Designing a minibinder for a bacterial cupin protein

The target is a bacterial cupin type-2 domain-containing protein, or possibly one domain of it. The site spans several strands and neighbouring loops, mixing hydrophobic side chains, exposed backbone and charged groups.

Target sequence: MDVTNYFPGDEMNLIDLGDGIKRKVTAYSDNLMCVEVHFEEGAVGALHSHPHEQITYILSGRFEFNIGGTKKILSAGDSTYKQPNIEHGAVCLEPGVLLDIFTPSRADFL

Starting binder, 67 residues: RLTLAQRYLELQQEAVRRLRDGEISAEEFKALYRRYREEAKGRGVKMLGVEEDADFVKNAEEARARR

In silico complex, binder last:
Amino acid sequence: MDVTNYFPGDEMNLIDLGDGIKRKVTAYSDNLMCVEVHFEEGAVGALHSHPHEQITYILSGRFEFNIGGTKKILSAGDSTYKQPNIEHGAVCLEPGVLLDIFTPSRADFL
Amino acid sequence: RLTLAQRYLELQQEAVRRLRDGEISAEEFKALYRRYREEAKGRGVKMLGVEEDADFVKNAEEARARR
Repeated sequence: MDVTNYFPGDEMNLIDLGDGIKRKVTAYSDNLMCVEVHFEEGAVGALHSHPHEQITYILSGRFEFNIGGTKKILSAGDSTYKQPNIEHGAVCLEPGVLLDIFTPSRADFL
Repeated sequence: RLTLAQRYLELQQEAVRRLRDGEISAEEFKALYRRYREEAKGRGVKMLGVEEDADFVKNAEEARARR
């Protein structure tokens, strides 16, 4: 089975999801996926849940997260963990980029 | 001081809590979720979310339907 080890950033597509949010899958395997999510100021990732575990690392900007009903304002260098099926969403307070890591991979993003 | 965007996300979270606690039905939840998203958009809030693709809504609806 072929394994891809290198994902040059300029070869990965930045996809406009609308509503001030764009997404780029940066690397993946069957069980691990890394995704950049780019937010304009004021854009909202509406409340959502999924079975995948997720870590988010904030590359830039400032965001208010709501995870399971608790809220926190976070900025570059901060992280969140979302367990399977926990409801979560975010409001972009200052434009920036989130790095989302999923296990297993989000096949729906490919 | 809560921005409009923050207010609408908070309303969605409250609706989820009410669904989880059995205070509202899956149909009532879907109506609230849709209403908040549409109201937010009508007031200029950029809110990404689609009910049809949200596993969360689907799972909650199925769980309540199987009671």

The binder has three helices, with a loop between the second and third lying along the target. All structures and binding changes here are computational predictions, not experimental observations. Each mutant is made from the template, the best binder so far, and compared with it. Mutations carry forward only when a mutant becomes the template. Mutated residues always belong to the binder, and the partners they touch to the target.

Q: What does A5F/Q12E/Q13S do in helix 1? Ala5 grazes the target, Gln12 hydrogen-bonds to the backbone of target Leu47, and Gln13 bonds to Glu87 while touching Leu47, Asn66 and Gly69.

A: Predicted affinity falls sharply, and no reliable pose emerges. Phenylalanine may crowd the interface, glutamate cannot donate glutamine's hydrogen bond, and serine may be too short to reach.

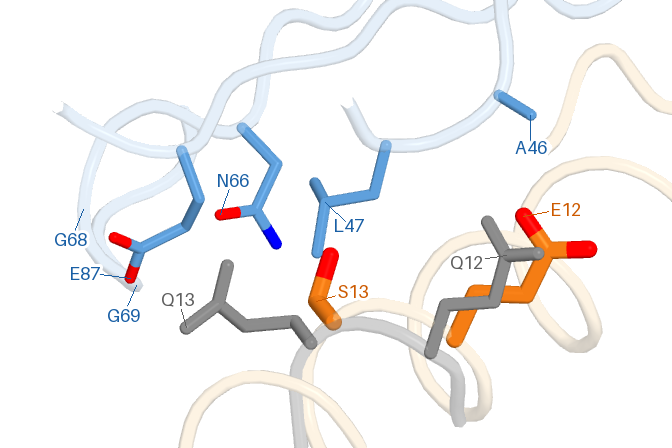
Q13S and Q12E overlaid on the template's pose near target Leu47, Asn66 and Glu87, with old side chains gray, new ones orange and target residues blue. Throughout, dashed lines are the polar contacts of just the one model drawn; some don't hold up in repeat predictions, and the text doesn't count them.

Q: How about Q12L/L48A/F56L? Gln12 bonds to target Leu47, the loop's Leu48 rests against Leu17 and Ile21, and Phe56 in helix 3 meets His48, Ser49 and Glu87.

A: The combination is predicted to be neutral, and the template stays. Leu12 touches target Leu47 without the hydrogen bond, and Leu56 lets go of Ser49. Ala48 loses Leu17 but keeps its backbone bonds to Val44 and Ala46, which may explain the tolerance.

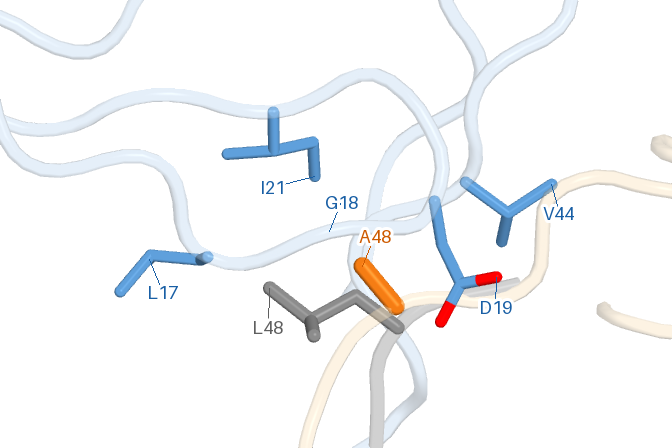
L48A beside target Leu17, Ile21 and Val44.

Q: What follows from E10L/K41E/A54R? Glu10 in helix 1 forms a salt bridge with target Lys71, Lys41 in helix 2 forms one with Asp19, and Ala54 in helix 3 has no stable partner.

A: Predicted binding is far weaker, with no dependable pose. Removing both bridges and putting an acid near target Asp19 is a likely cause.

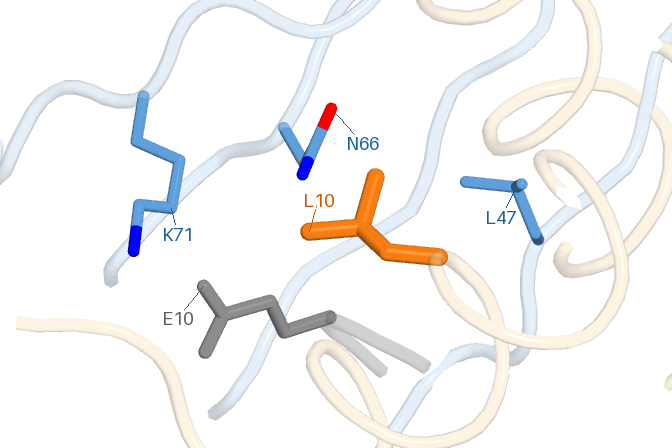
E10L on the template's pose, near target Leu47, Asn66 and Lys71.

Q: And A5E/E10S/K46R? Ala5 skims target Gly42, Val44 and Val91, and Glu10 pairs with Lys71. The loop's Lys46 pairs with Glu40 and touches Asp19 and Ala43.

A: The predicted effect is strongly negative, leaving the pose uncertain. Arginine preserves the charge, so suspicion falls more on the lost Lys71 bridge and an acid beside the target's valines, though neither is tested alone.

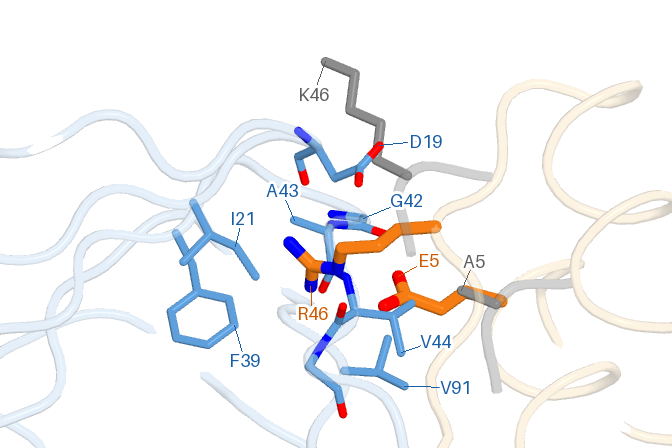
K46R and A5E on the template's pose, near target Asp19, Val44 and Val91.

Q: What does V50P/F56L do? Val50 in the loop makes no lasting contact, while Phe56 lies against target His48, Ser49 and Glu87.

A: Predicted affinity rises, and this mutant becomes the template. Pro50 has no steady partner either, and Leu56 keeps only His48 and Glu87, so contacts do not explain the gain. Proline might stiffen the loop.

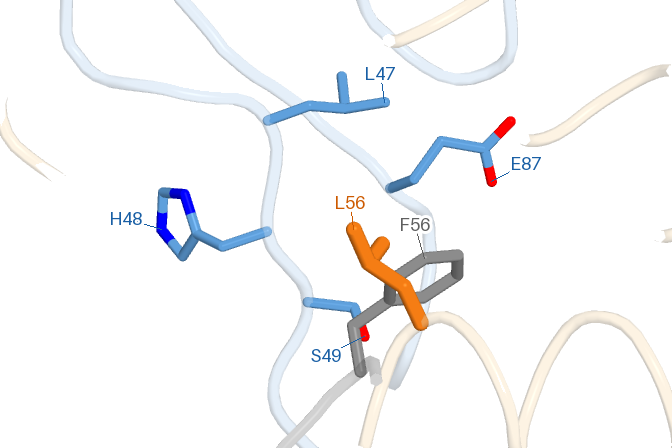
F56L beside target His48, Ser49 and Glu87.

Q: How does L2I/D55N/E61L fare? Leu2 in helix 1 and Glu61 in helix 3 have no regular partners, and Asp55, also in helix 3, just brushes target Ser49.

A: It is predicted to be beneficial and is carried forward. Ile2 settles against target Glu41 and Leu93, although binder Gln6 loses its contact with Leu93. Asn55 hydrogen-bonds to the backbone of Ser49. Either addition could help secure an edge of the interface.

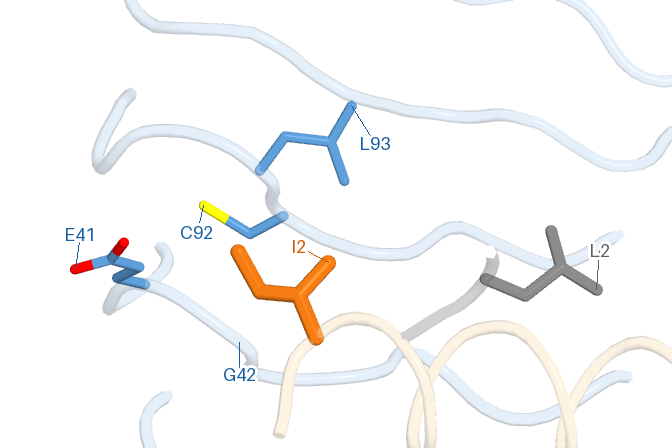
L2I near target Glu41 and Leu93, with the old binder overlaid on the new pose.

Q: What about L48F/L56Q/N59H? Leu48 touches target Leu17 and Ile21, Leu56 touches His48 and Glu87, and Asn59 in helix 3 hydrogen-bonds to Ser49 and the backbone of Asn85.

A: Predicted binding is weaker. Phe48 keeps the same partners, and Gln56, Asp53 and Asn55 gain hydrogen bonds to the target, but His59 loses both of its own. Binder Ile2, Leu9 and Gln13 each lose a contact, suggesting that helix 1 sits less snugly.

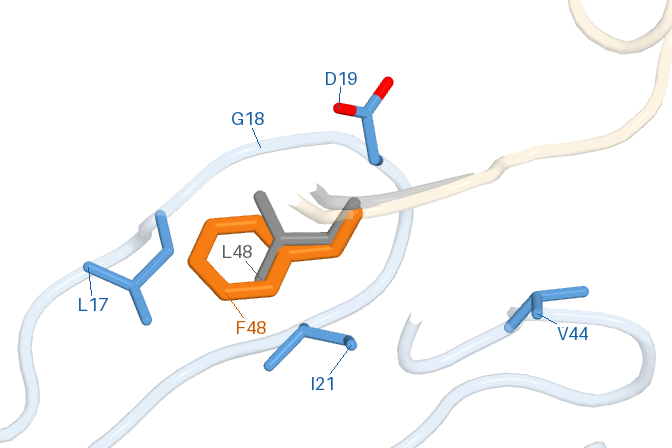
L48F beside target Leu17, Ile21 and Val44.

Q: What happens with K41A/K46N/D53L? The two lysines pair with target Asp19 and Glu40, and the loop's Asp53 leans on His48.

A: Predicted affinity falls steeply, and the binder cannot be placed reliably. Leaving both target acids without their positive partners probably contributes.

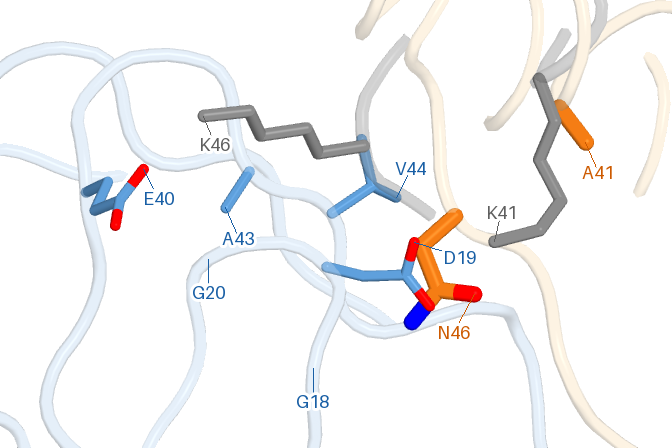
K46N and K41A on the template's pose, near target Asp19 and Glu40.

Q: And R1S/V16L/N59V? The terminal Arg1 has no steady partner, Val16 in helix 1 touches target Leu47 and Glu87, and Asn59 bonds to Ser49 and Asn85.

A: The predicted effect is positive, giving a new template. Leu16 keeps both partners and may fill the space better. Val59 merely touches target Asn85, but binder Asn55 now bonds to the Ser49 and Asn85 side chains and Leu56 reaches Ser49, perhaps compensating.

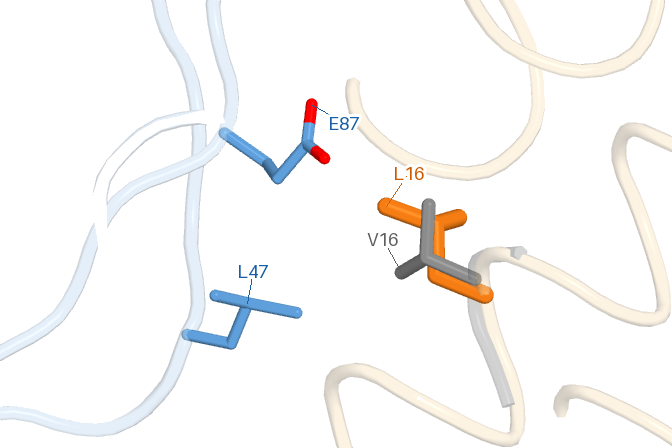
V16L beside target Leu47 and Glu87.

Q: What does Y33L/K41R do in helix 2? Tyr33 touches target Leu47 and hydrogen-bonds to its backbone, while Lys41 pairs with Asp19.

A: Predicted affinity falls. Arg41 keeps the bridge, but Leu33 loses steady contact and binder Lys46 leaves target Ala43. The loss of tyrosine's reach and hydroxyl is the likelier cause.

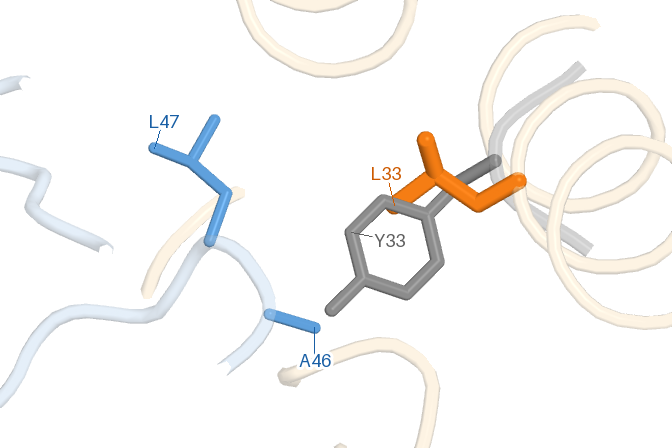
Y33L beside target Ala46 and Leu47.

Q: How about Q12E/K41R/V59M? Gln12 bonds to the backbone of target Leu47, Lys41 pairs with Asp19, and Val59 rests on Asn85.

A: This is predicted to be highly deleterious, and no clear pose results. Q12E again accompanies a large loss, perhaps because it puts an unpaired charge against target Leu47, but the other mutations may contribute.

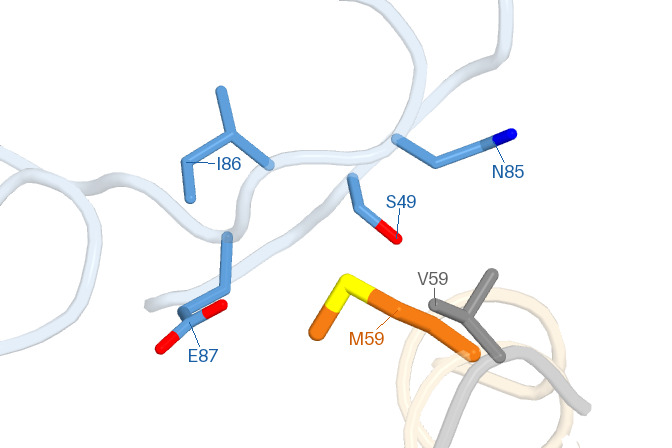
V59M on the template's pose, near target Ser49 and Asn85.

Q: What comes of A5S/L48T/L56A? Ala5 grazes target Val44 and Val91, Leu48 covers Leu17 and Ile21, and Leu56 meets His48, Ser49 and Glu87.

A: Predicted binding is much weaker, without a trustworthy pose. Alanine is tolerated at 48 in an earlier mutant, so lost bulk there seems an insufficient reason. Threonine's polarity or branching, or reduced packing at 56, may matter.

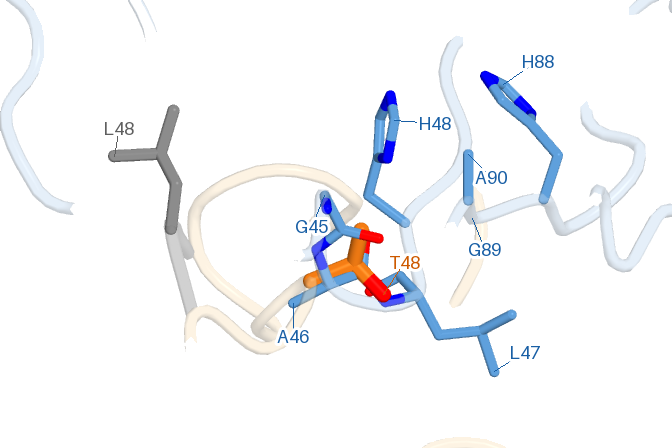
L48T on the template's pose, near target Ala46, Leu47 and His48.

Q: And A5L/L9F/K46M? Ala5 lies lightly against the target, Leu9 in helix 1 nestles among Val44, Ala46, Leu47, Gly89, Ala90 and Val91, and Lys46 pairs with Glu40.

A: Predicted affinity falls a long way, and the pose is unresolved. Two larger side chains may push helix 1 off the strands, while methionine cannot form the salt bridge.

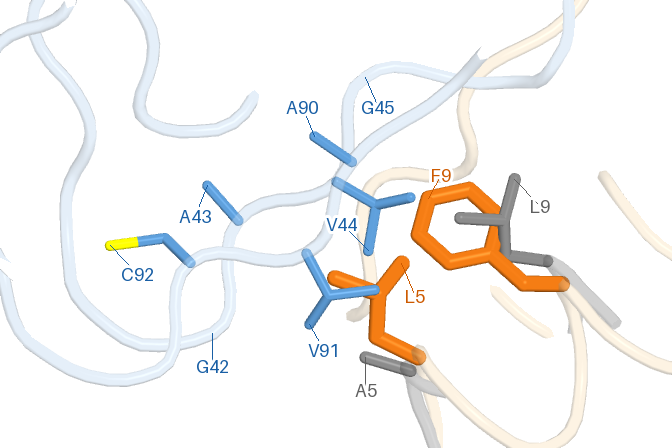
L9F and A5L on the template's pose, near target Val44, Ala90 and Val91.

Q: What does R20H/K46N/V59L do? Arg20 in helix 1 pairs with target Glu87, Lys46 pairs with Glu40, and Val59 touches Asn85.

A: The predicted effect is negative. Leu59 still touches Asn85 and Asn46 retains a backbone bond to Val44, but both salt bridges disappear, plausibly explaining the decline. Binder Gln13 also loses some of its hold on Gly69 and Glu87.

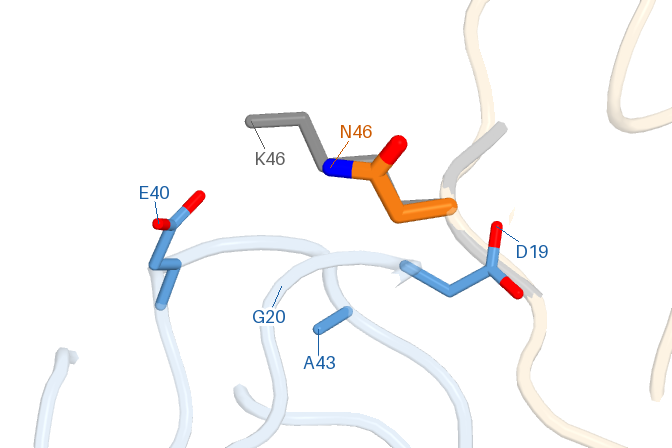
K46N beside target Asp19, Glu40 and Ala43.

Q: How does E10Q/Q12A/L48I fare? Glu10 pairs with target Lys71, Gln12 bonds to Leu47, and the Leu48 backbone bonds to Val44 and Ala46.

A: Binding is predicted to be far weaker, with no settled pose. Helix 1 gives up a charge and a hydrogen-bond donor, and isoleucine's branching close to the backbone may strain the loop.

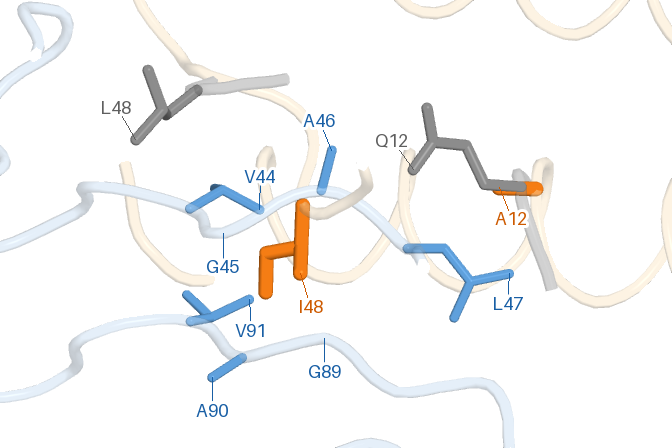
L48I and Q12A on the template's pose, near target Val44, Ala46 and Leu47.

Q: What about L9D/R20Q/Y33R? Leu9 occupies the patch around target Val44 and Val91, Arg20 pairs with Glu87, and Tyr33 bonds to Leu47.

A: The set is predicted to be severely deleterious, and no convincing pose appears. Burying aspartate in a hydrophobic patch is probably costly, on top of disturbing two polar links.

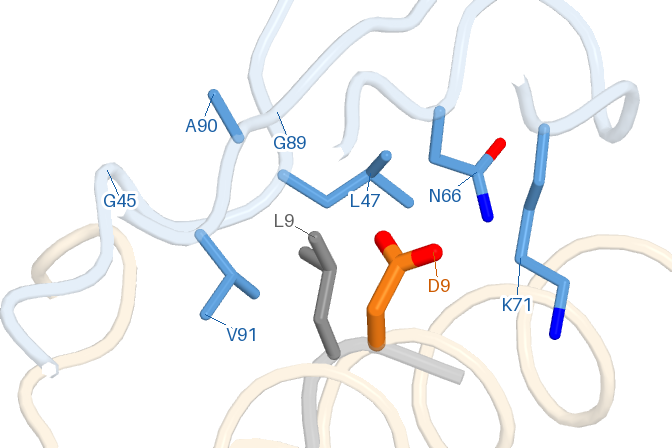
L9D on the template's pose, near target Leu47, Gly89 and Val91.

Q: What happens with I2V/Q13K/L48M? Ile2 touches target Glu41 and Leu93, Gln13 bonds to Glu87 and the Gly69 backbone, and Leu48 meets Leu17 and Ile21.

A: Predicted affinity falls greatly, leaving the placement in doubt. Lysine might seem to suit target Glu87, but it may not reproduce the amide's fit. The two hydrophobic swaps could also be responsible.

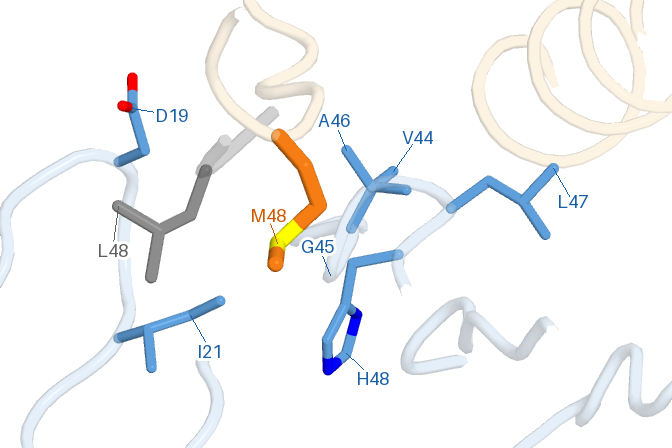
L48M on the template's pose, near target Ile21, Val44 and Ala46.

Q: And L48P/L56Q? The Leu48 backbone hydrogen-bonds with target Val44 and Ala46, and Leu56 lies against His48, Ser49 and Glu87.

A: The predicted effect is large and negative, with no firm pose. Proline lacks a backbone NH, so it probably breaks the pairing. Gln56 permits a pose in an earlier mutant, making it the lesser suspect.

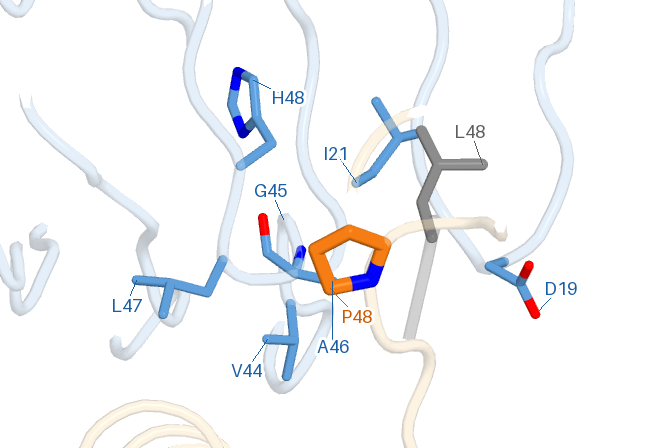
L48P on the template's pose, near target Val44 and Ala46.

Q: What does E10D/Q12L/L48K do? Glu10 reaches target Lys71, Gln12 bonds to Leu47, and Leu48 covers Leu17 and Ile21.

A: Predicted binding is again much weaker and the pose undetermined. Since Q12L appears in a neutral mutant, the likelier causes are a charge beside the target's hydrophobic residues and aspartate's shorter reach.

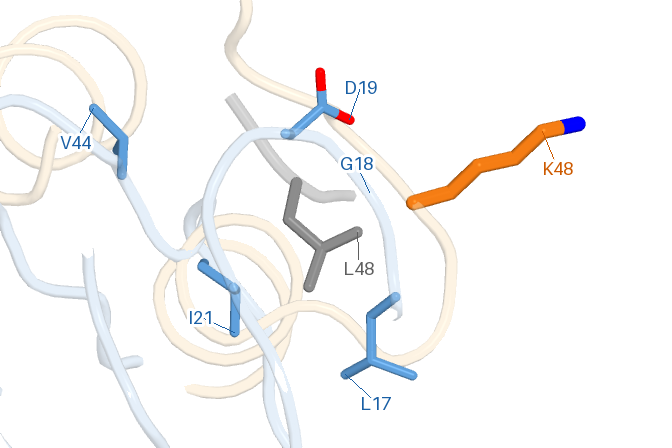
L48K on the template's pose, near target Leu17 and Ile21.

The best design carries R1S/L2I/V16L/V50P/D55N/F56L/N59V/E61L. Its predicted binding is far stronger than the starting binder's, and its interface is modelled with confidence.

Final sequence: SITLAQRYLELQQEALRRLRDGEISAEEFKALYRRYREEAKGRGVKMLGPEEDANLVKVALEARARR

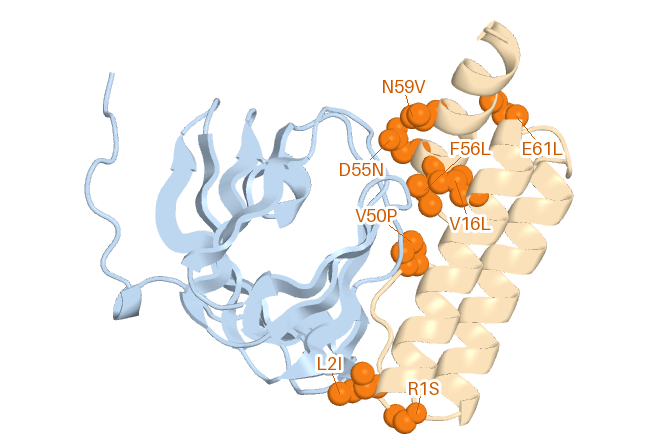
The final complex, with the target pale blue, the binder pale orange and side chains that differ from the start as orange spheres.

What does this target want? Because the mutations come in groups, preferences at single positions are inferences. The predictions favor a close-fitting helix 1, with small Ala5, Leu9 in the hydrophobic patch, and Gln13 bonding to target Gly69 and Glu87. Target Leu47 suits glutamine or possibly leucine at binder position 12, and tyrosine at 33. The binder loop should pair its backbone with target Val44 and Ala46, using leucine or possibly alanine at 48. Around this core, binder Glu10, Arg20, Lys41 and Lys46 complement target Lys71, Glu87, Asp19 and Glu40, respectively.

The predicted gains come mostly at the margins, in mutants with aliphatic residues at binder positions 2, 16, 56 and 59, proline at 50 and asparagine at 55. The predictions disfavor removing salt bridges, adding bulk or charge at 5 and 9, putting an acid at 12, replacing Gln13 or Tyr33, and placing proline, lysine or a beta-branched residue at 48.